Nanobody design against a Gilvimarinus NTF2 family protein

The target is a nuclear transport factor 2 family protein from Gilvimarinus, possibly a single domain of it: MKHWCTAVVLWLVSALAMAQHSIQVQDQVAAYNLHDADKYASYFHDDIEVYNYPDTPVTSGKGALIATTSRTFAQHEPTSEILKVIELNDKVITLERASYKVKGTRQQMDVVKIYQFQGGLIRRMTFMN

Starting nanobody, numbered sequentially along the chain: QVQLVESGGGLAQAGGSLRLSCAASGRTFRDYNMAWFRQPPGKEREFVAAGFWSNGRTYYADSVKGRFTISRDNAKNTVYLQMNSLKPEDTAVYYCAARDPDAYVWGRAYVYWGQGTQVTVSS

Here is the predicted structure of the unmutated complex.
């Protein structure tokens, strides 16, 4: 009886943590689409690392990520639409459709993103296109 | 606009050393994240090393960790790749690349590329 209750609690905690990661990714994209830099930043670990697939480093640290993203908001007026979400273990994988301005003309790109977490925050974000 | 010119390639023996240089010209070099890539014969271009100015972090491909060192001299607008303990599998065309700090993340991050310099390591 006590062993069954312990196993159920551990299972429920694990399931809740997985659901929270997917929700955080979706909320992070929503903040991105509002160009709300403070809210966007709140979803990232201070030591966030951004890669182009598989392991080419692009951005390191929350300050650098925010600075780059803020310039992108101002210059390109971007949006991202999540087309698919996959959860696998501790990773969230999305197919996203980005729309952005370049010299006054809106362009579009589809990208796969892989999100990895530490302490409930996005610790690594990888772009594959 | 940034222009990148590599130099220092050539022939080396296994166990030897070479130092590659990448001279940058144009806008503020200080704000650019710099990287080295290489293309071995008959293979796709692959990441070698990167140096991030903003926080001083360096990154290396597993195949070169402990043997290669990336560094920079902001006064000369130059990035270096010190290549020690060279192996025949290090034979490749080596490219310097830079990330435009104004580039958005979804596209290719490294948009400025040099012409490449050949490194050949013989037994």
């Amino acid at each position: 009886m006590k062993h069954w209750c312990t196993a159920v609690v551990l299972w429920l905690v694990s399931a809740l943590a997985m659901a929270q990661h997917s929700i955080q990714v979706q909320d992070q994209v929503a903040a991105y689409n509002l160009h709300d830099a403070d809210k966007y930043a709140s979803y990232f670990h201070d030591d966030i690392e951004v890669y182009n697939y598989p392991d080419t480093p692009v951005t390191s640290g929350k300050g650098a990520l925010i600075a780059t993203t803020s310039r992108t908001f101002a210059q390109h007026e971007p949006t991202s639409e999540i087309l698919k979400v996959i959860e696998l273990n501790d990773k969230v994988i999305t197919l996203e459709r980005a729309s952005y301005k370049v010299k006054g003309t809106r362009q579009q790109m589809d990208v796969v993103k892989i999100y990895q977490f530490q302490g409930g925050l996005i610790r690594r974000m990888t772009f594959m296109n | 606009q940034v222009q990148l010119v590599e130099s220092g390639g050539g022939l080396a023996q296994a166990g030897g050393s070479l130092r590659l240089s990448c001279a940058a010209s144009g806008r503020t070099f200080r704000d650019y994240n710099m990287a080295w890539f290489r293309q071995p014969p008959g293979k796709e271009r692959e990441f070698v090393a990167a140096g991030f100015w903003s926080n001083g972090r360096t990154y290396y491909a597993d195949s070169v960790k402990g043997r290669f060192t990336i560094s920079r001299d902001n006064a000369k607008n130059t990035v270096y790749l010190q290549m020690n303990s060279l192996k025949p599998e290090d034979t490749a065309v080596y490219y310097c690349a830079a990330r435009d700090p104004d580039a958005y993340v979804w596209g290719r991050a490294y948009v400025y590329w040099g012409q490449g310099t050949q490194v050949t390591v013989s037994s």

All structures and binding effects described here were predicted by computer rather than measured.

Trial 1. The first swaps were R57K, R99N and Y104W. The nanobody's Arg57, in CDR2, had a salt bridge to the target's Glu49. In CDR3, Arg99 touched target Val58, and Tyr104 lay against target His76 and Tyr100. Predicted binding improved, making this variant the current lead. Lys57 kept the bridge, Asn99 hydrogen-bonded to the Val58 backbone, and Trp104 settled among target Val50, Leu65, Thr68, Met125 and Phe127. Burying a large ring in that mostly hydrophobic pocket probably helped, though the swaps were not tested separately.

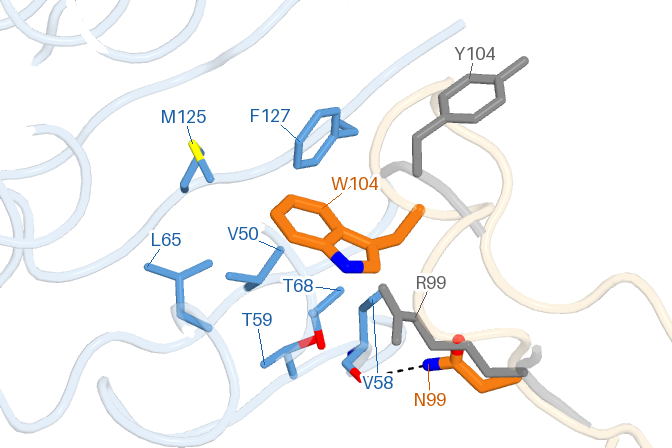
Y104W and R99N near target Val50, Val58, Leu65, Met125 and Phe127, with the old binder overlaid on the new pose, old side chains gray, new ones orange and target residues blue. Throughout, dashed lines are the polar contacts of just the one model drawn; some don't hold up in repeat predictions, and the text doesn't count them.

Trial 2. Next came F52Y, D102S and G107A. Phe52, in CDR2, covered the target strand from Pro57 to Ser60, Asp102 paired with target Arg71 and touched His76, and Gly107 made only glancing contact. Predicted affinity decreased sharply. Tyr52 and Ala107 each added a hydrogen bond, but Ser102 gave up the salt bridge, which may have mattered more.

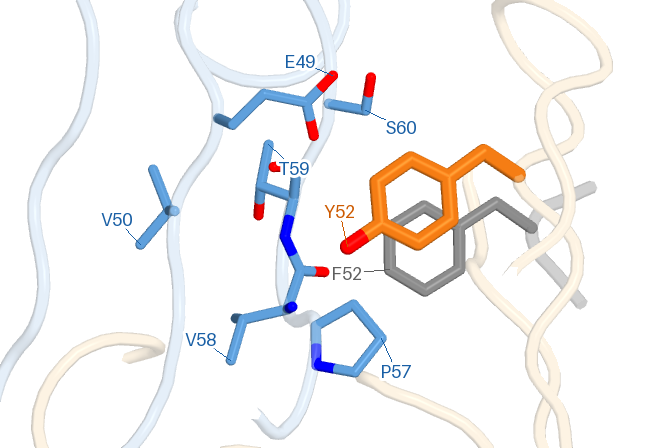
F52Y beside target Pro57, Val58, Thr59 and Ser60.

Trial 3. N33F, D102N and Y110S altered CDR1 and CDR3. Asn33 and Tyr110 hydrogen-bonded to the target backbone at Val58 and Pro57, respectively, while Asp102 held target Arg71. Predicted binding was greatly reduced, and the complex could not be modelled reliably. Losing these polar anchors together is a plausible cause.

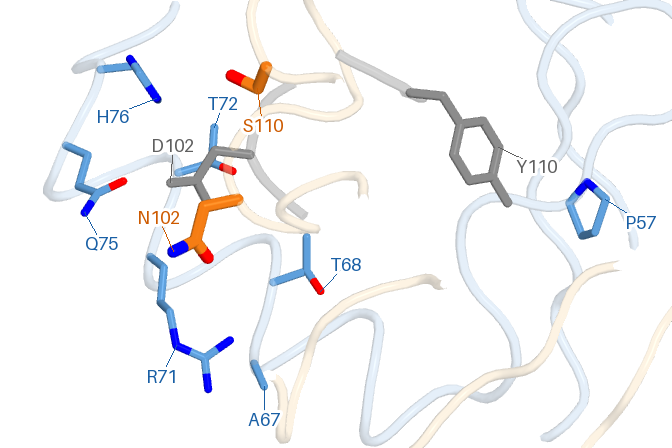
D102N and Y110S with target Pro57, Arg71, Gln75 and His76.

Trial 4. This trial combined K57F, Y59R and D102G. Lys57 and Asp102 formed salt bridges to target Glu49 and Arg71. Tyr59, in CDR2, hydrogen-bonded to target Glu49 and Ser60 and leaned on Pro57. The swaps were predicted to destabilize the complex severely. Arg59 took over the Glu49 bridge and Phe57 touched Ser60, but Gly102 hardly reached the target. The new bridge apparently could not replace what tyrosine and aspartate had supplied.

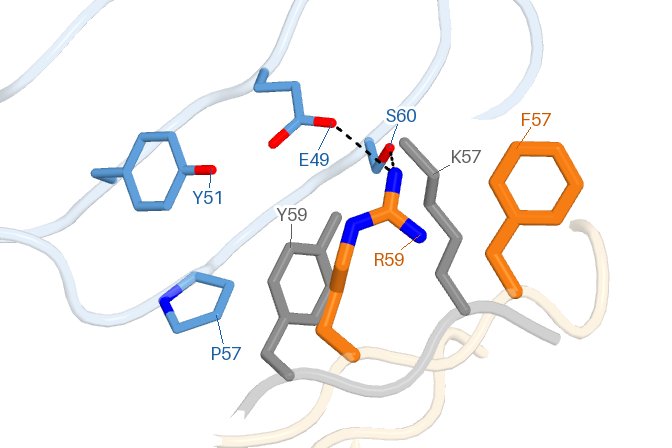
Y59R and K57F near target Glu49, Tyr51, Pro57 and Ser60.

Trial 5. Y59L, W104F and R108A replaced the tyrosine at target Glu49 and Ser60, the pocket tryptophan, and an arginine that brushed target Asn52 and Asn129. Predicted affinity fell steeply. Although Ala108 gained a backbone hydrogen bond to Asn52, Leu59 kept only its contact with target Pro57, and Phe104 found no stable partner. The smaller ring may fill the pocket poorly.

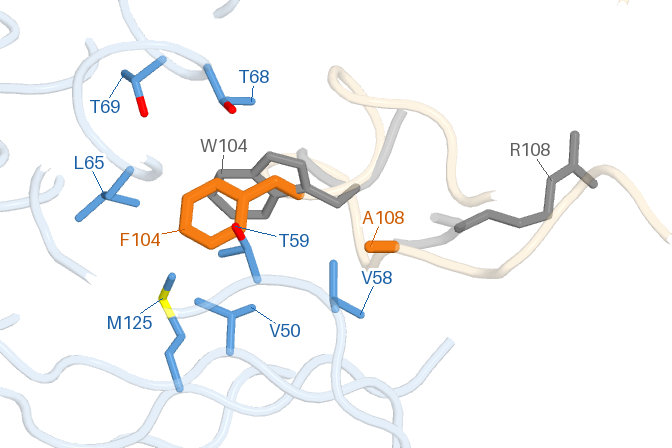
W104F and R108A with target Val50, Leu65, Thr68 and Met125.

Trial 6. The swaps were F52I, V105F and W106F. Phe52 lay along the target strand, Val105 touched target Tyr32, and Trp106 rested on target Tyr100 and Met109. Predicted binding was essentially unchanged, so the current lead stayed. Ile52 reached only target Thr59 and Ser60, while Phe105 met Leu65 and Phe106 met Tyr32, Ala98, Val111 and Lys113. Hydrophobic gains and losses may have cancelled.

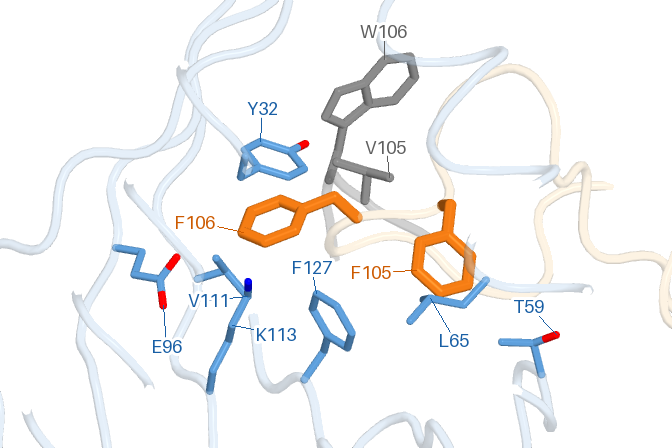
W106F and V105F near target Tyr32, Leu65, Val111 and Lys113.

Trial 7. S54L, Y59K and W104R changed a CDR2 serine that grazed target Ser60 and Ala64, the tyrosine at target Glu49, and the pocket tryptophan. They were predicted to diminish binding. Leu54 touched Ala64 and Lys59 paired with Glu49, but the nanobody's Lys57 lost its own bridge. Arg104 made no lasting contact, probably because a charged group suits that greasy pocket badly.

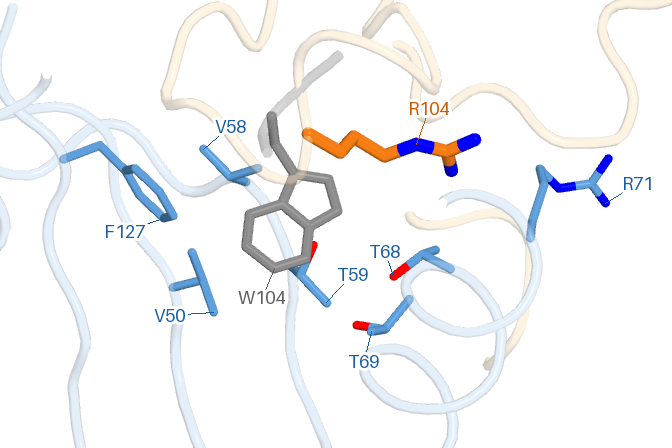
W104R with target Val50, Val58, Thr68 and Phe127.

Trial 8. F52Y and S54Y put tyrosines in place of the strand-covering Phe52 and the loosely engaged Ser54. Predicted affinity decreased. Tyr52 kept the same neighbors and Tyr54 lay on target Gly63 and Ala64, but the nanobody's Asn55 lost its hydrogen bond to the target Ser60 backbone. Extra bulk may have nudged CDR2 out of place.

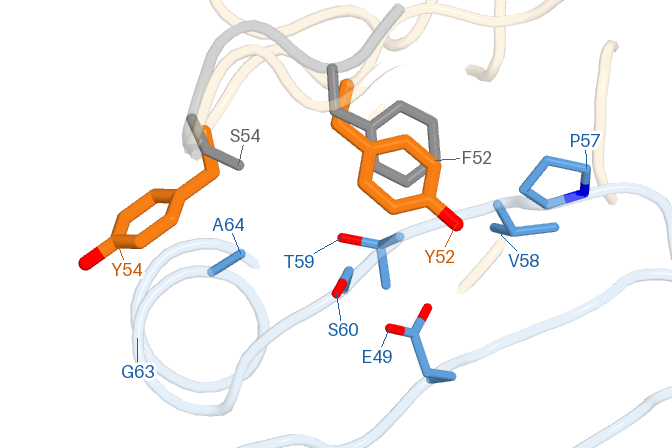
F52Y and S54Y along target Pro57 to Ser60, Gly63 and Ala64.

Trial 9. D102Q, V105Q and W106F all fell in CDR3, where Asp102 paired with target Arg71, Val105 touched target Tyr32, and Trp106 met target Tyr100 and Met109. The set was predicted to boost binding and became the current lead. Gln102 hydrogen-bonded to target Thr72 and Gln75, Gln105 did so to Tyr32 and Thr69, and Phe106 sat against Thr72, His76 and Tyr100. Glutamine's reach and polar tip seem to suit this helical surface, making the Asp102 salt bridge dispensable.

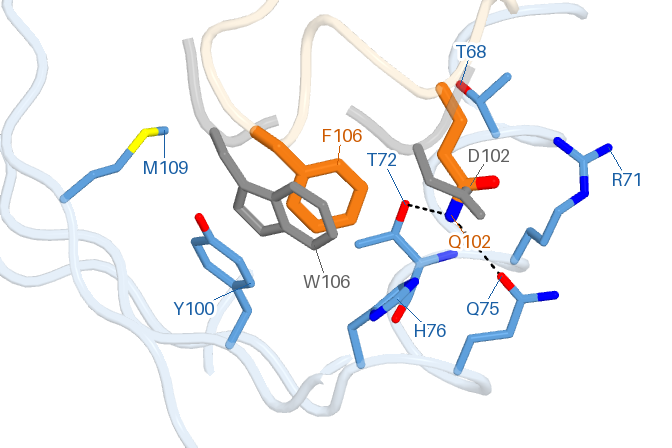
W106F and D102Q near target Arg71, Thr72, Gln75, His76 and Tyr100.

Trial 10. N55S and P101I followed. Asn55, in CDR2, hydrogen-bonded to target Ser60, and Pro101, in CDR3, scarcely met target Thr68. Predicted affinity increased, and both swaps entered the current lead. Ser55 kept the hydrogen bond and nestled against Ser60, while Ile101 covered target Ala64 and Thr68. The nanobody's Asp31 gained a salt bridge to target Arg71, and Gln102 shifted its hydrogen bonds to target Thr68, Thr69 and the Leu65 backbone. A closer fit along both strand and helix is the likely explanation.

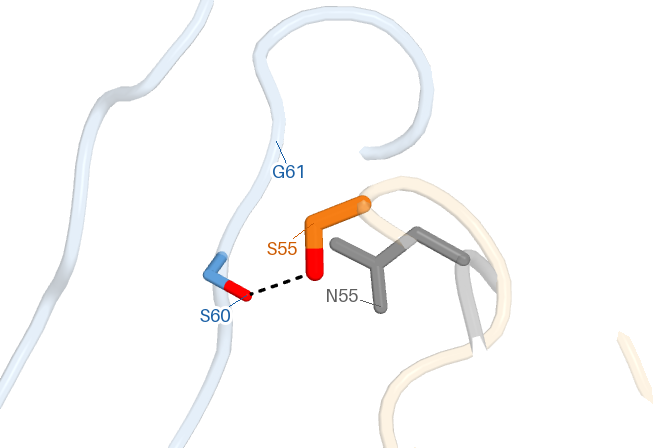
N55S beside target Ser60 and Gly61.

Trial 11. This trial made W53F, Y59W and Y110L. Trp53, in CDR2, touched target Ala64, Tyr59 bonded to target Glu49 and Ser60, and Tyr110 bonded to the target Pro57 backbone while covering Pro57 and Val58. Predicted binding was much reduced. Phe53 and Leu110 lost steady contact, and Trp59 touched Pro57 and Ser60 without hydrogen bonding. The missing tyrosine hydroxyls probably contributed.

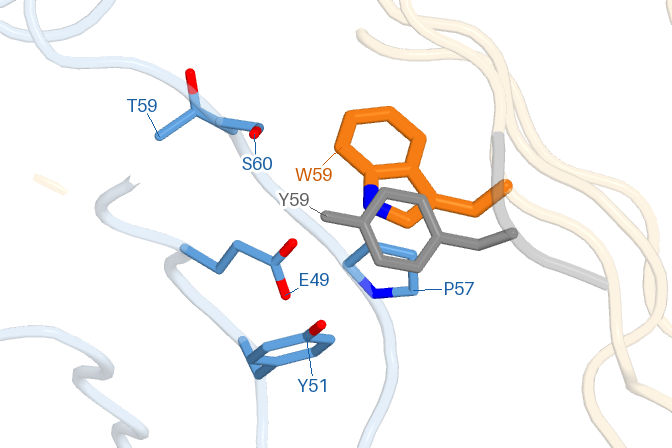
Y59W near target Glu49, Tyr51, Pro57 and Ser60.

Trial 12. R30T, S55P and W104R replaced a CDR1 arginine that skimmed target Thr68, the serine bonded to target Ser60, and the tryptophan whose pocket now included target Phe44. They were predicted to destabilize the complex greatly. The nanobody shifted, Thr30 had no steady partner, Pro55 lost the hydrogen bond, and Arg104 touched only target Val58. Emptying the pocket likely explains much of this.

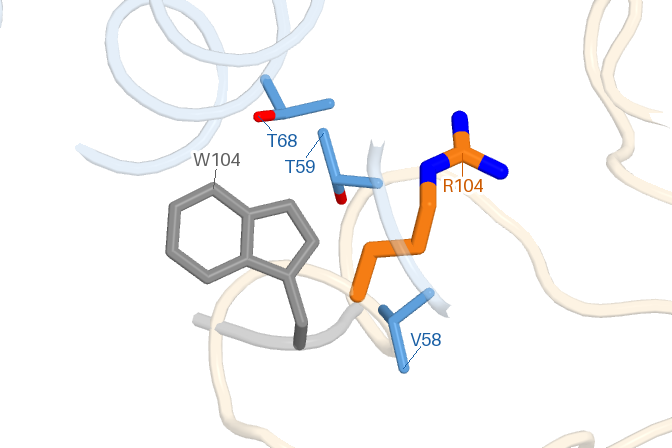
W104R near target Val58, Thr59 and Thr68, with the old binder overlaid on the new pose.

Trial 13. The next set was F52E, I101L and Q102R. Phe52 covered the target strand, while Ile101 and Gln102 engaged the target helix around Thr68. Predicted affinity dropped sharply. Glu52 hydrogen-bonded to target Thr59 and Ser60 but left Pro57 and Val58. Leu101 barely reached the helix, and Arg102 only touched target His76. The new polar bonds seemingly could not offset a looser hold on both surfaces.

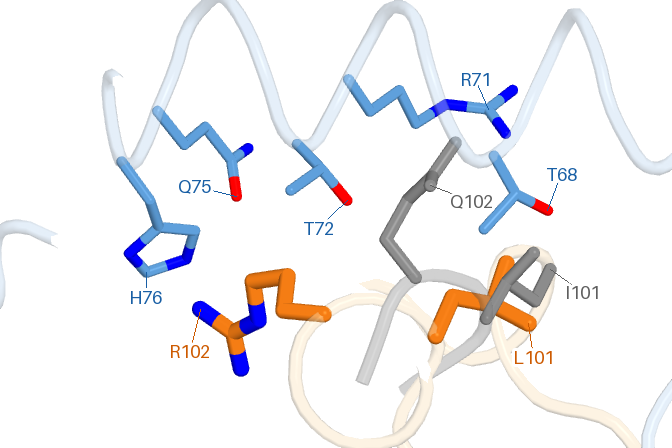
Q102R and I101L near target Thr68, Arg71, Thr72 and His76, with the old binder overlaid on the new pose.

Trial 14. S54V and I101V introduced valines. Ser54 by now hydrogen-bonded to the target backbone at Gly61, Gly63 and Ala64, and Ile101 lay on Ala64 and Thr68. Predicted binding was reduced. Val101 kept the same partners, but Val54 only rested on Gly63 and Ala64. Exposed backbone at the start of a helix often favors a small hydroxyl-bearing partner, so losing serine was the likelier cost.

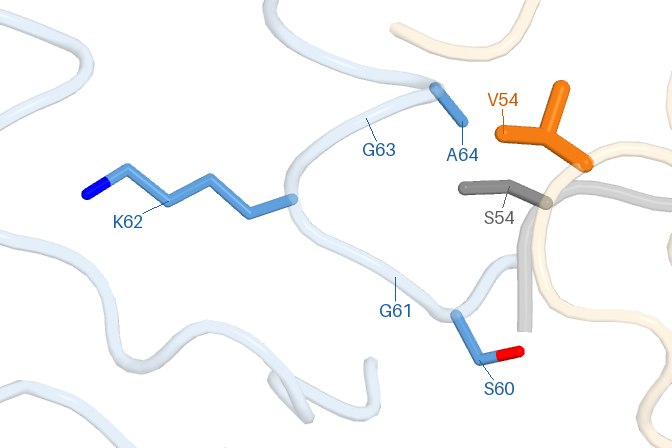
S54V beside target Gly61, Gly63 and Ala64.

Trial 15. S54V, K57Y and Y59R reworked CDR2. Ser54 bonded to the target backbone, Lys57 now sat near the like-charged target Arg123, and Tyr59 bonded to target Glu49 and Ser60. The combination was predicted to diminish binding. In a shifted pose, Tyr57 hydrogen-bonded to target Asp47, and Arg59 engaged Glu49 and Tyr51. Val54 again lost the backbone bonds, which may have outweighed those gains.

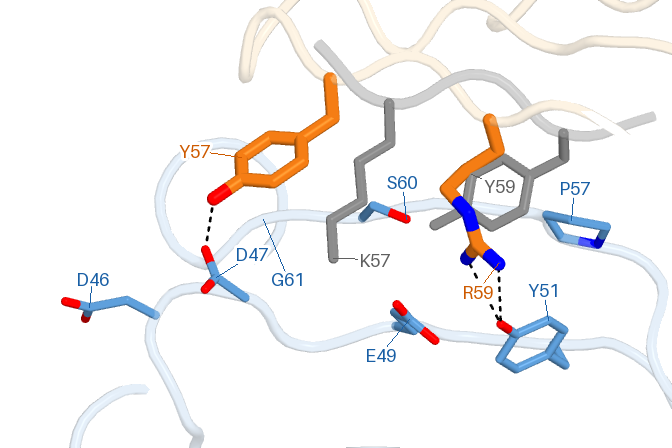
Y59R and K57Y near target Asp47, Glu49, Tyr51 and Ser60.

Trial 16. S55T and F106L changed the serine at target Ser60 and the ring lying on target His76, Pro78 and Tyr100. Predicted affinity decreased. Both replacements kept those contacts, so the local picture offers no explanation. Elsewhere, Asp31 lost its bridge to target Arg71 and Ser54 its bond to target Gly61, hinting at a subtly altered fit.

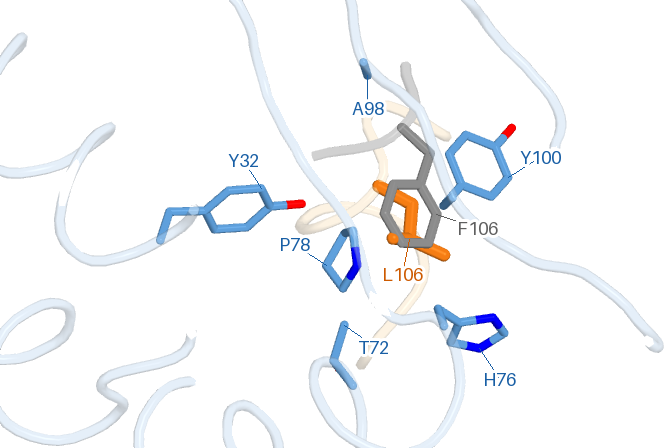
F106L near target Thr72, His76, Pro78 and Tyr100.

Trial 17. W53L and Y110V replaced the aromatic residues on target Ala64 and on target Pro57 and Val58. Predicted binding was severely reduced, with no dependable model of the complex. Every variant lacking Tyr110 fared this poorly, suggesting an anchoring role, although it was never swapped alone.

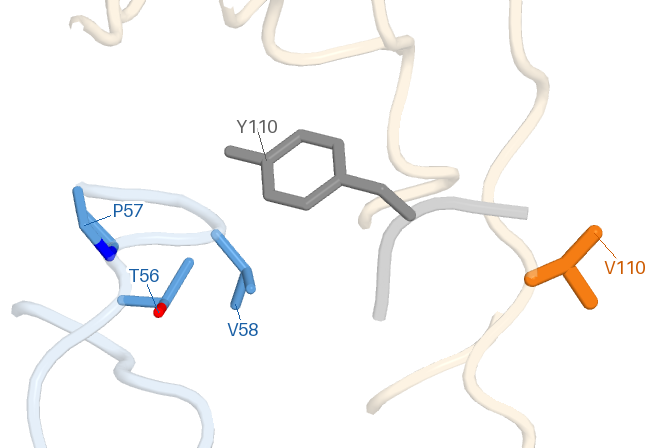
Y110V near target Thr56, Pro57 and Val58, with the variant overlaid on the earlier design's pose.

The best design came from trial 10 and carried N55S, R57K, R99N, P101I, D102Q, Y104W, V105Q and W106F. Its interface was modelled with confidence, and its predicted binding was greatly improved over the start.

Final nanobody: QVQLVESGGGLAQAGGSLRLSCAASGRTFRDYNMAWFRQPPGKEREFVAAGFWSSGKTYYADSVKGRFTISRDNAKNTVYLQMNSLKPEDTAVYYCAANDIQAWQFGRAYVYWGQGTQVTVSS

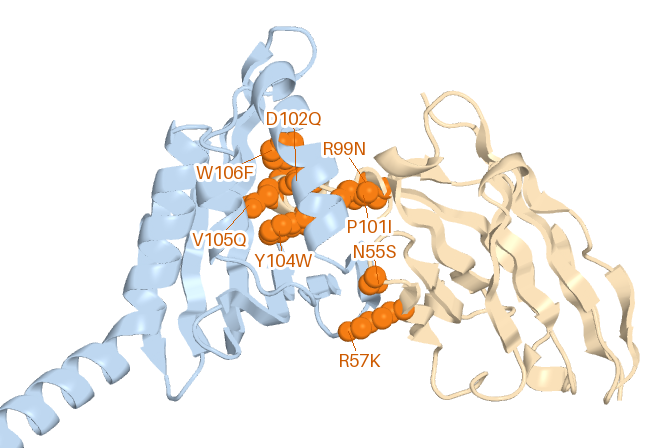
The final complex, with the target pale blue, the binder pale orange and side chains that differ from the start as orange spheres.

Since swaps always came in groups, the preferences at single positions are inferences. The predictions favor a tryptophan at nanobody position 104, filling the target pocket of Phe44, Val50, Leu65, Met125 and Phe127. Along the target strand from Thr56 to Ser60, they favor hydrophobic cover from the nanobody's Phe52 and framework Phe37 and Phe47. There, Tyr59 and Tyr110 combine packing with hydrogen bonds, supported by Asn33.

Around target Ser60 to Ala64, the predictions favor small serines at nanobody positions 54 and 55, next to Trp53. The target helix is best matched by Ile101 and Gln102, with Asp31 opposite target Arg71. Deeper in, Gln105 bonds to target Tyr40 and Lys113, and an aromatic ring at 106 suits target His76, Pro78 and Tyr100.

The predictions argue against a charge or a smaller ring at nanobody position 104, bulky or hydrophobic side chains at 54, tyrosine or glutamate at 52, and replacing Tyr59 or Tyr110, even when the substitute offers a new salt bridge.